# Interface changes in a minibinder against an AsnC/Lrp ligand binding domain

The target was an AsnC/Lrp transcription regulator ligand binding domain-containing protein from Actinomycetes, of which the sequence used may represent one domain.

Target sequence: MIRGFYTDLDPVAVGLPLQAMIAVNLQSSARGRIRNFIQQIRRKPQVMDVYFLAGPDDFILHVAARDTEDLRSFVVENLNADADVAGTQTSLIFEHLRGAAPL

Starting sequence of the 93-residue minibinder: SNADEAEAQRVIDAMLASERIWRNISGLTGLSVAEAKAAARENPGEEERKPGVAAFSFRASKTQWVQVKGIRDKDDPDYYNIIITLRIRNPRQ

A model of the two together, with the target as the first chain:
């Protein structure tokens, strides 16, 4: 998997072709536990990076996965199953479309 | 302009017709492709049609909201980058 649209974007994805950004919002009651949450999530093999946002409860995970089913399992098992997580937003870039063709 | 809106609509139509996009929505949501398409028909959200930006959205389930957004590539303006976003509300609110 060396050529093609997605292989030109990120060499980190060669062995794990699907990359996503996951915005995580914690319950306001969970702010005292954010450090422990981050320490545990950083250990997961899918997590490439964690970015803190300039807001009290939000951070972004950069994750790599085999496919969308693997990504869904990661989100459900590690984020949505946790009572401290108020919600997630997973964003996936995977395709160019030609937009200007006449019909 | 009218030309920009028409181009955005063509991009939305192309995204709606893409089985590859629906397979990715299916994997992310856990719905079958048929279920995801049905949800999009029954619970449509807002569309976005701006210069270089085209999007549709829908409620996939009680806890899941999906957006598919195309953003025109800055370096190759004949193409759109596709972003699929799944938002999940924690059921323990």
């Amino acid at each position: 998997m060396i050529r093609g649209f997605y292989t030109d974007l990120d060499p980190v994805a060669v062995g794990l072709p699907l990359q996503a950004m996951i915005a995580v919002n914690l319950q306001s009651s969970a702010r005292g536990r954010i450090r422990n949450f981050i320490q545990q999530i950083r250990r997961k093999p899918q997590v490439m990076d964690v970015y803190f946002l300039a807001g009290p409860d939000d951070f972004i995970l950069h994750v790599a996965a085999r496919d969308t089913e693997d990504l869904r399992s990661f989100v459900v098992e590690n984020l949505n199953a946790d009572a401290d997580v108020a919600g997630t937003q997973t964003s996936l870039i995977f395709e160019h479309l030609r937009g200007a063709a006449p019909l | 302009s009218n030309a920009d809106e028409a181009e955005a609509q063509r991009v939305i139509d192309a995204m709606l017709a893409s089985e590859r996009i629906w397979r990715n929505i299916s994997g992310l949501t856990g719905l079958s492709v048929a279920e995801a398409k049905a949800a999009a028909r029954e619970n449509p959200g807002e569309e976005e049609r701006k210069p270089g930006v085209a999007a549709f959205s829908f409620r996939a389930s009680k806890t899941q909201w999906v957006q598919v957004k195309g953003i025109r590539d800055k370096d190759d303006p004949d193409y759109y980058n596709i972003i699929i976003t799944l938002r999940i509300r924690n059921p323990r609110q």

The site comprised a target strand from A86 to L97, a helical surface between T68 and A81, and nearby loops, including the tail ending at L103. The binder's fourth strand paired with the target strand, while its second helix lay against target T68, L71, L92 and F94. Every effect on binding described here, like every structure, was computed rather than measured. Each mutant was compared with the parent sequence, meaning the best design up to that point, and all changes were made in the binder.

## I21M+I82V

Both isoleucines touched target F94, and I82 also contacted E95 and L97. The mutant was classified as affinity-neutral in the prediction and was not retained. M21 still met F94, while V82 lost its side-chain contact there but kept its backbone hydrogen bonds, suggesting that the pairing tolerated a smaller branched residue.

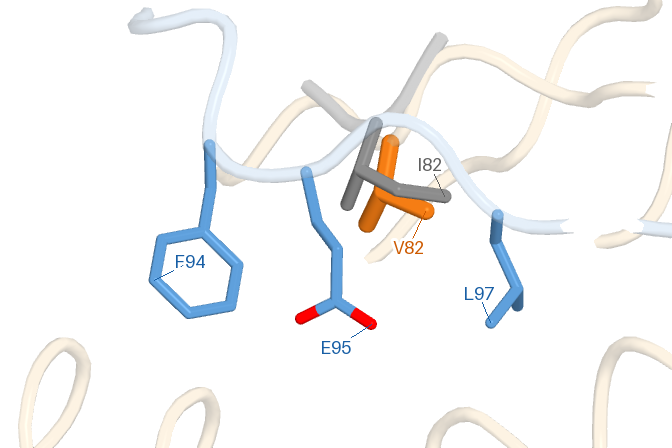
The I82V change beside target F94, E95 and L97, with the old side chain gray, the new one orange and target residues blue. In every panel, a dashed line is a polar contact in that particular model; some don't hold up in repeat predictions, and the text doesn't count them.

## T29W+L86S

Binder T29 grazed target R72, and L86 paired with the backbone of target T90. The modelled effect on the target was a probable large impairment. W29 formed a backbone hydrogen bond to R72 and S86 stayed paired, so the contacts did not explain the loss. Tryptophan's bulk or serine's weaker hydrophobic packing may have contributed.

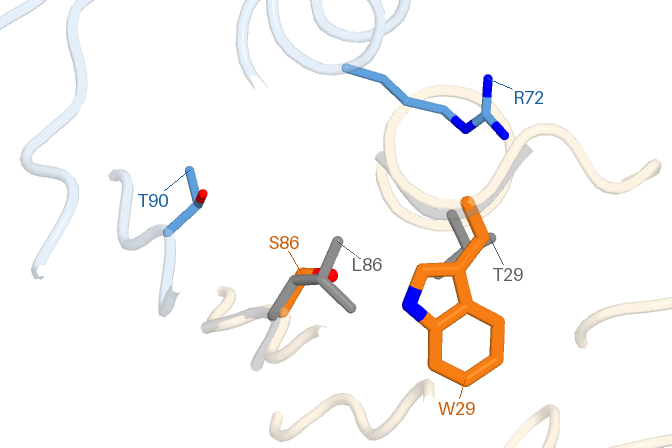
L86S and T29W with target R72 and T90.

## R87S+I88T

Near the end of the fourth strand, R87 lightly touched target T88 and Q89, while I88 paired with target T88 and rested against N80. Per the model, the changes probably left recognition intact, and the parent sequence stood. Both new residues kept those contacts, although binder R20 and T85 lost packing elsewhere. Threonine, branched like isoleucine, plausibly preserved the strand's shape.

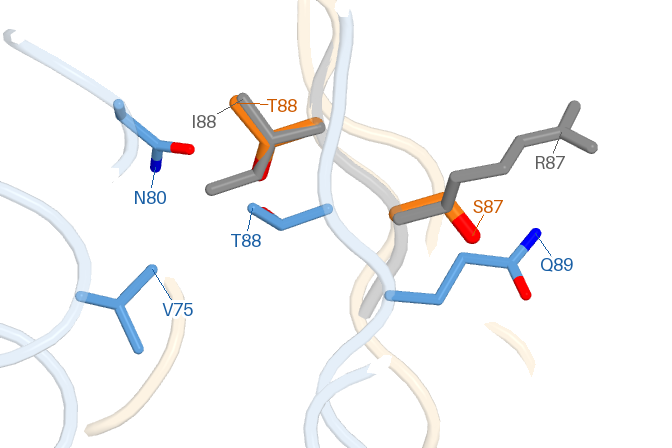
I88T and R87S with target V75, N80, T88 and Q89.

## G27M+I88S

G27, in the second helix, lay just within reach of target T68, E69 and R72, and I88 contacted target N80 and T88. Following these changes, the complex showed severely impaired predicted binding. The binder could not be placed reliably, leaving no contacts to interpret. Methionine may have crowded the target helix, or serine may have loosened the strand.

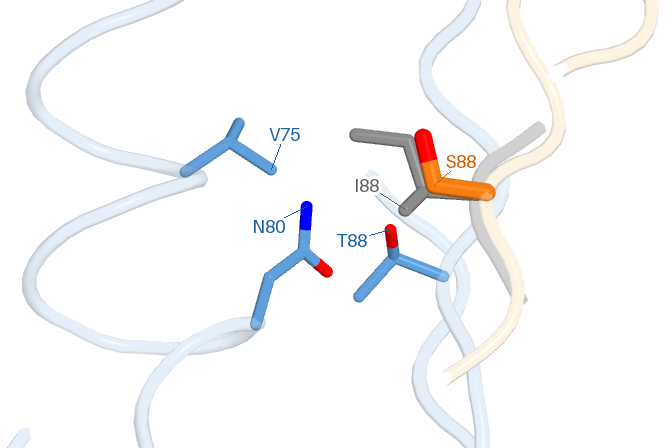
I88S with target V75, N80 and T88.

## N24L

Binder N24, also in the second helix, lay against target T68 and L92. The predicted affinity conferred by N24L roughly equalled that of the parent sequence, which was kept. Leucine additionally reached target F94, but binder I21 lost its contact there, so one hydrophobic contact may simply have replaced another.

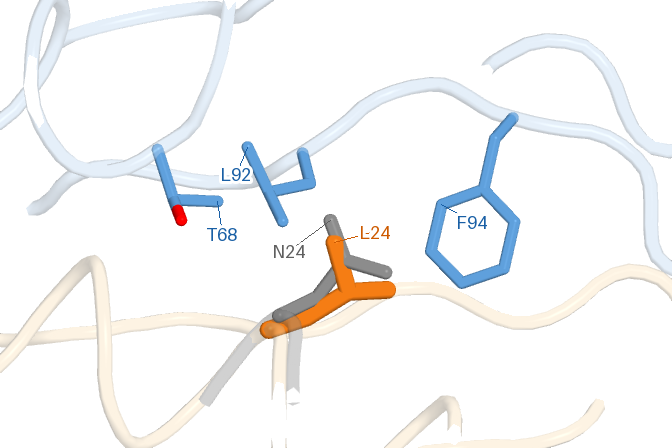
N24L with target T68, L92 and F94.

## Y80I

Early in the fourth strand, Y80 paired with the backbone of target L97 and touched G99. The mutant was classified as affinity-enhancing by the model and became the parent sequence. I80 paired with target H96 instead and contacted H96 and R98. Binder M15 and S18 gained contacts with target L103, although I21 left F94. A β-branched residue, well suited to strands, probably favored a local pairing that let the target's tail settle against the binder.

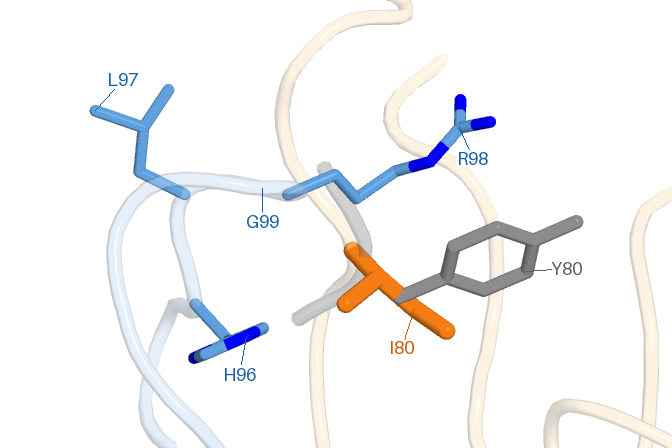
Y80I with target H96, L97, R98 and G99.

## N24L in the Y80I background

In the new parent sequence, N24 still touched target T68 and L92. The computed effect of N24L was a probable wash, and it was not adopted. Leucine traded L92 for F94, apparently an even exchange, and binder N90 gained a hydrogen bond to the backbone of target N80.

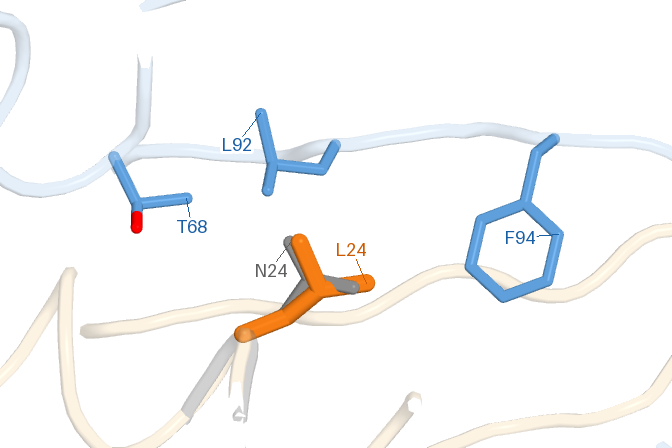
N24L beside target T68, L92 and F94.

## N24L+T29V

This mutant altered both N24, against target T68 and L92, and T29, which now made a backbone hydrogen bond to target R72. Per the model, the pair probably enhanced recognition, and both changes were carried forward. L24 touched T68 and F94 and made a backbone hydrogen bond to T68. V29 kept its bond to target R72, to which binder L28 and Q64 now also bonded. Since N24L alone had been neutral, valine appeared to help seat the helix, either independently or together with leucine.

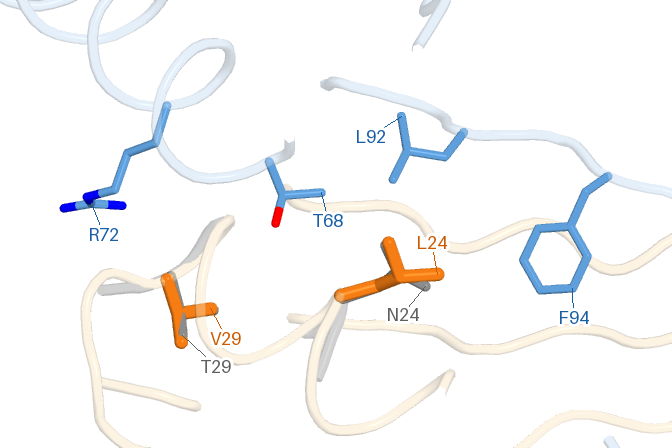
N24L and T29V with target T68, R72, L92 and F94.

## G27N+Y79S

Binder G27 skimmed the target helix, and Y79 rested on target L97. Following the two changes, the modelled complex showed greatly impaired binding. N27 hydrogen-bonded to target T68, but binder L24 lost its own bond there, S79 made only marginal contact, and binder L28 and I80 each lost some packing. Displacement of the helix and removal of the aromatic ring were both plausible causes.

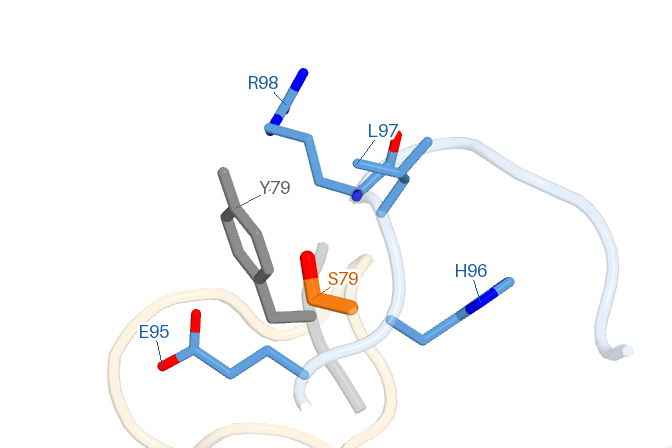
Y79S with target E95, H96, L97 and R98.

## S18L+I88L

The binder loop residue S18 touched target L103 and hydrogen-bonded to its backbone, while I88 met target N80 and T88. The mutant's expected affinity trailed far behind that of the parent sequence. L88 kept the old contacts, but L18 moved to target H96, binder I82 also lost L103, and binder Q64 and N90 lost hydrogen bonds. Removing the serine hydroxyl may have released the tail, although the two changes were not separated.

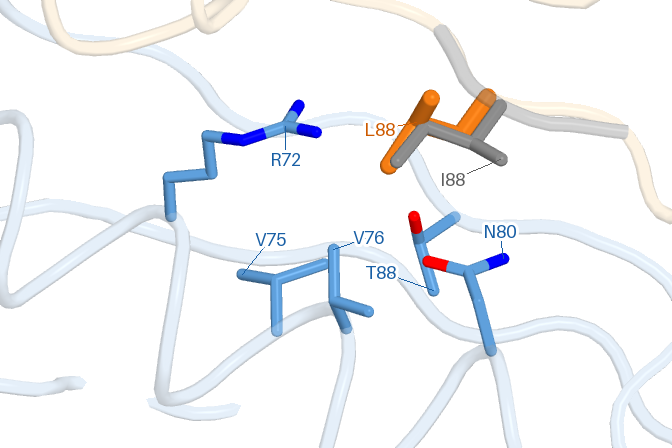
I88L with target R72, V75, V76, N80 and T88.

## I80V+I83Q

Binder I80 paired with target H96 and touched R98, and I83 lay against target I93. The prediction classified this mutant as affinity-reducing. V80 lost the pairing and only brushed E95 and H96, whereas Q83 still met I93. Valine may have been too short, or polar glutamine a poor partner for a hydrophobic neighbor.

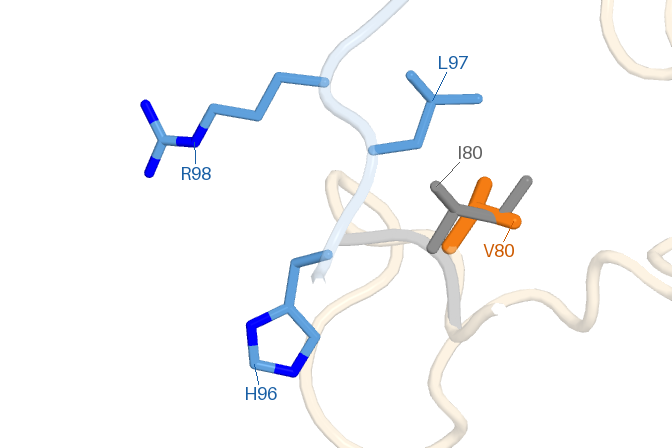
I80V with target H96, L97 and R98.

## R20E+I83Y

R20, in the second helix, leaned on target F94, and I83 on target I93. The computed effect on the target was a probable impairment. Y83 retained its partner, but E20 shifted to target F5, binder S18 lost target L103, and I80 lost its packing against H96. Charge reversal or the larger ring may have disturbed the arrangement around the tail.

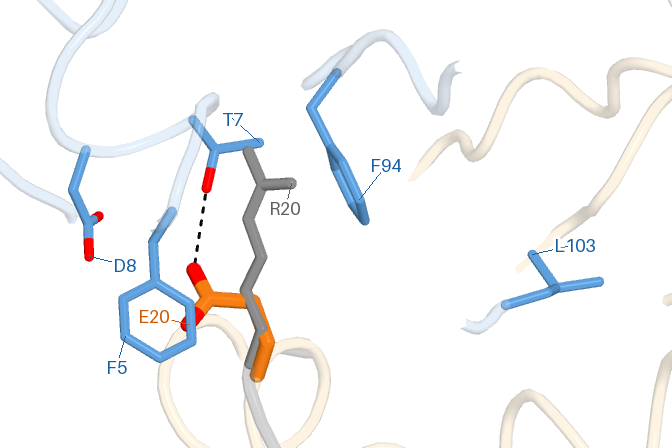
R20E with target F5, T7, D8, F94 and L103.

## I80N+L86S

These two strand residues paired with target H96 and T90, respectively, with I80 also touching R98. Per the model, replacing them probably impaired recognition. Both pairings survived, but the new asparagine did not reach R98, and binder L28 lost target T68 and L92. Backbone pairing therefore seemed to benefit from hydrophobic support at one or both positions.

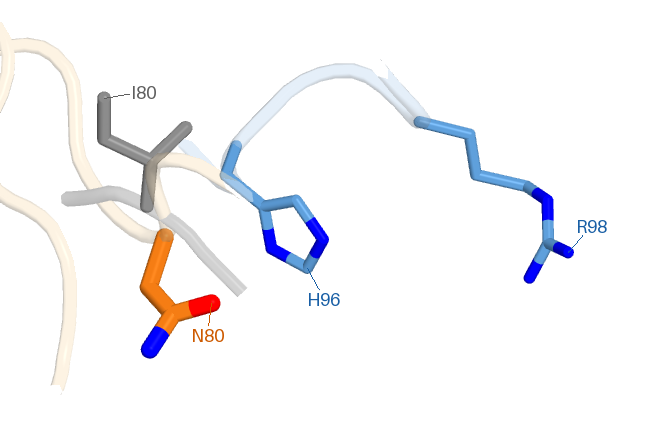
I80N with target H96 and R98.

## L28R+D78Q

Binder L28 sat among target T68, L71 and L92, and the loop residue D78 bonded to target R98 through the backbone. Following these changes, predicted binding was sharply impaired, and no dependable arrangement of the complex emerged. Placing a charge in a largely hydrophobic patch was a likely cause, though D78Q could have contributed.

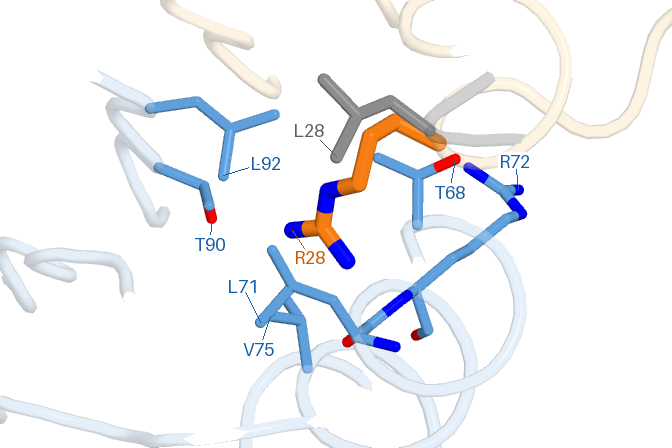
L28R, with the mutant laid onto the earlier design's pose, beside target T68, L71, R72, V75, T90 and L92.

## L24V+I80F

L24 contacted target T68 and F94, and I80 contacted target H96 and R98. The modelled affinity of this mutant fell below that of the parent sequence. V24 kept its packing but lost the bond to T68. F80 paired with target L97 and touched G99, as the original tyrosine had, and binder S18 lost its bond to L103. Aromatic residues at position 80 thus appeared to promote the less favorable pairing, although valine may have shared responsibility for the decline.

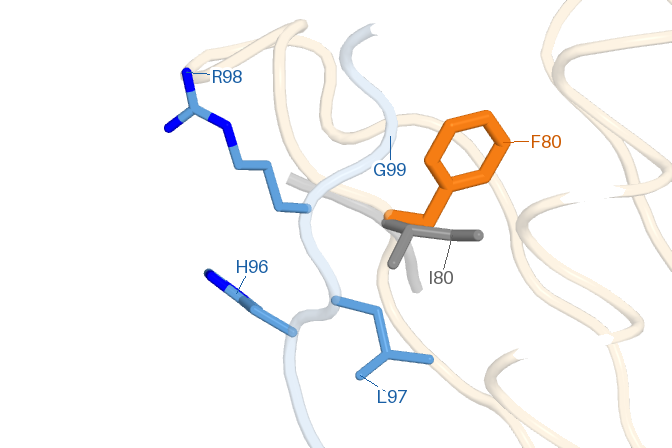
I80F with target H96, L97, R98 and G99.

## D76N+I88E

The binder loop residue D76 had no persistent target contact, while I88 touched target N80 and paired with T88. The mutant was classified as affinity-enhancing in the prediction, and both changes entered the parent sequence. E88 stayed paired and hydrogen-bonded to N80. Binder N90, P91 and R92 gained contacts with target D82, N80 and A81, respectively, although bonds to target R72 and one from N90 to N80 were lost. Glutamate probably suited the amide of N80, but an indirect effect of N76, still without steady contact, could not be excluded.

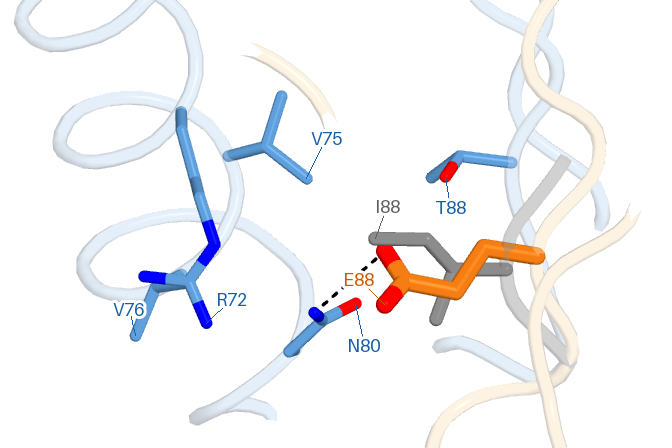
I88E with target R72, V75, V76, N80 and T88.

## L28H+T85S

L28 occupied the patch formed by target T68, L71 and L92, and T85 touched target Q89 and hydrogen-bonded to S91. The predicted effect on the target was a probable impairment. H28 bonded to the backbone of target T90 and kept L92 but left T68 and L71, while S85 kept its bond and lost Q89. The new polar contact apparently did not compensate for the reduced packing.

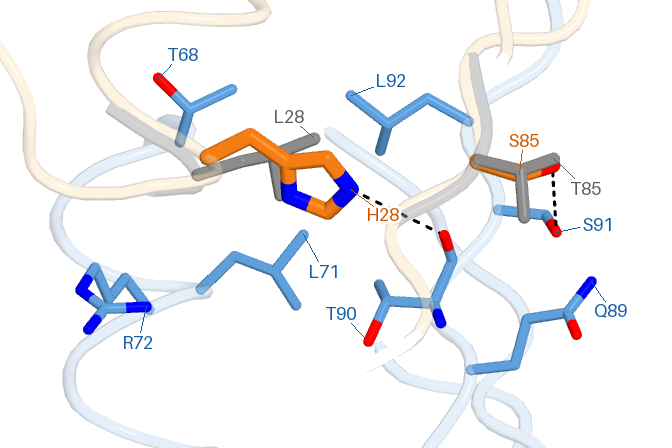
L28H and T85S with target T68, L71, R72, Q89, T90, S91 and L92.

## The final design and the target's preferences

The best design carried N24L+T29V+D76N+Y80I+I88E. It was predicted to bind far better than the starting design, with a confidently modelled interface.

Final sequence: SNADEAEAQRVIDAMLASERIWRLISGLVGLSVAEAKAAARENPGEEERKPGVAAFSFRASKTQWVQVKGIRDKDNPDYINIIITLRERNPRQ

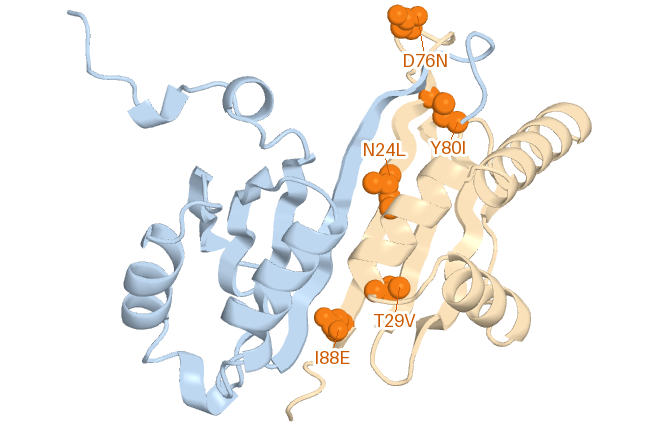
The final complex, with the target pale blue, the binder pale orange and side chains that differ from the start as orange spheres.

The predictions favored a binder strand paired along target T88 to H96. Isoleucine at binder position 80 had the clearest support, being the only change that helped when tested alone. Evidence from paired changes favored tyrosine at 79, aliphatic residues at 83 and 86, threonine at 85, and glutamate at 88 facing target N80. Beside the strand, the preferred binder combined leucine at 24 with valine at 29, and kept leucine at 28 against target L71 and L92, glycine at 27, arginine at 20 against F94, and serine at 18 to hold L103.

The predictions disfavored aromatic residues at binder position 80. Mutants with smaller or polar residues there, a side chain at 27, or polar or charged residues at 28, 83 or 86 also fared worse, although each carried a second change that may have shared the cost.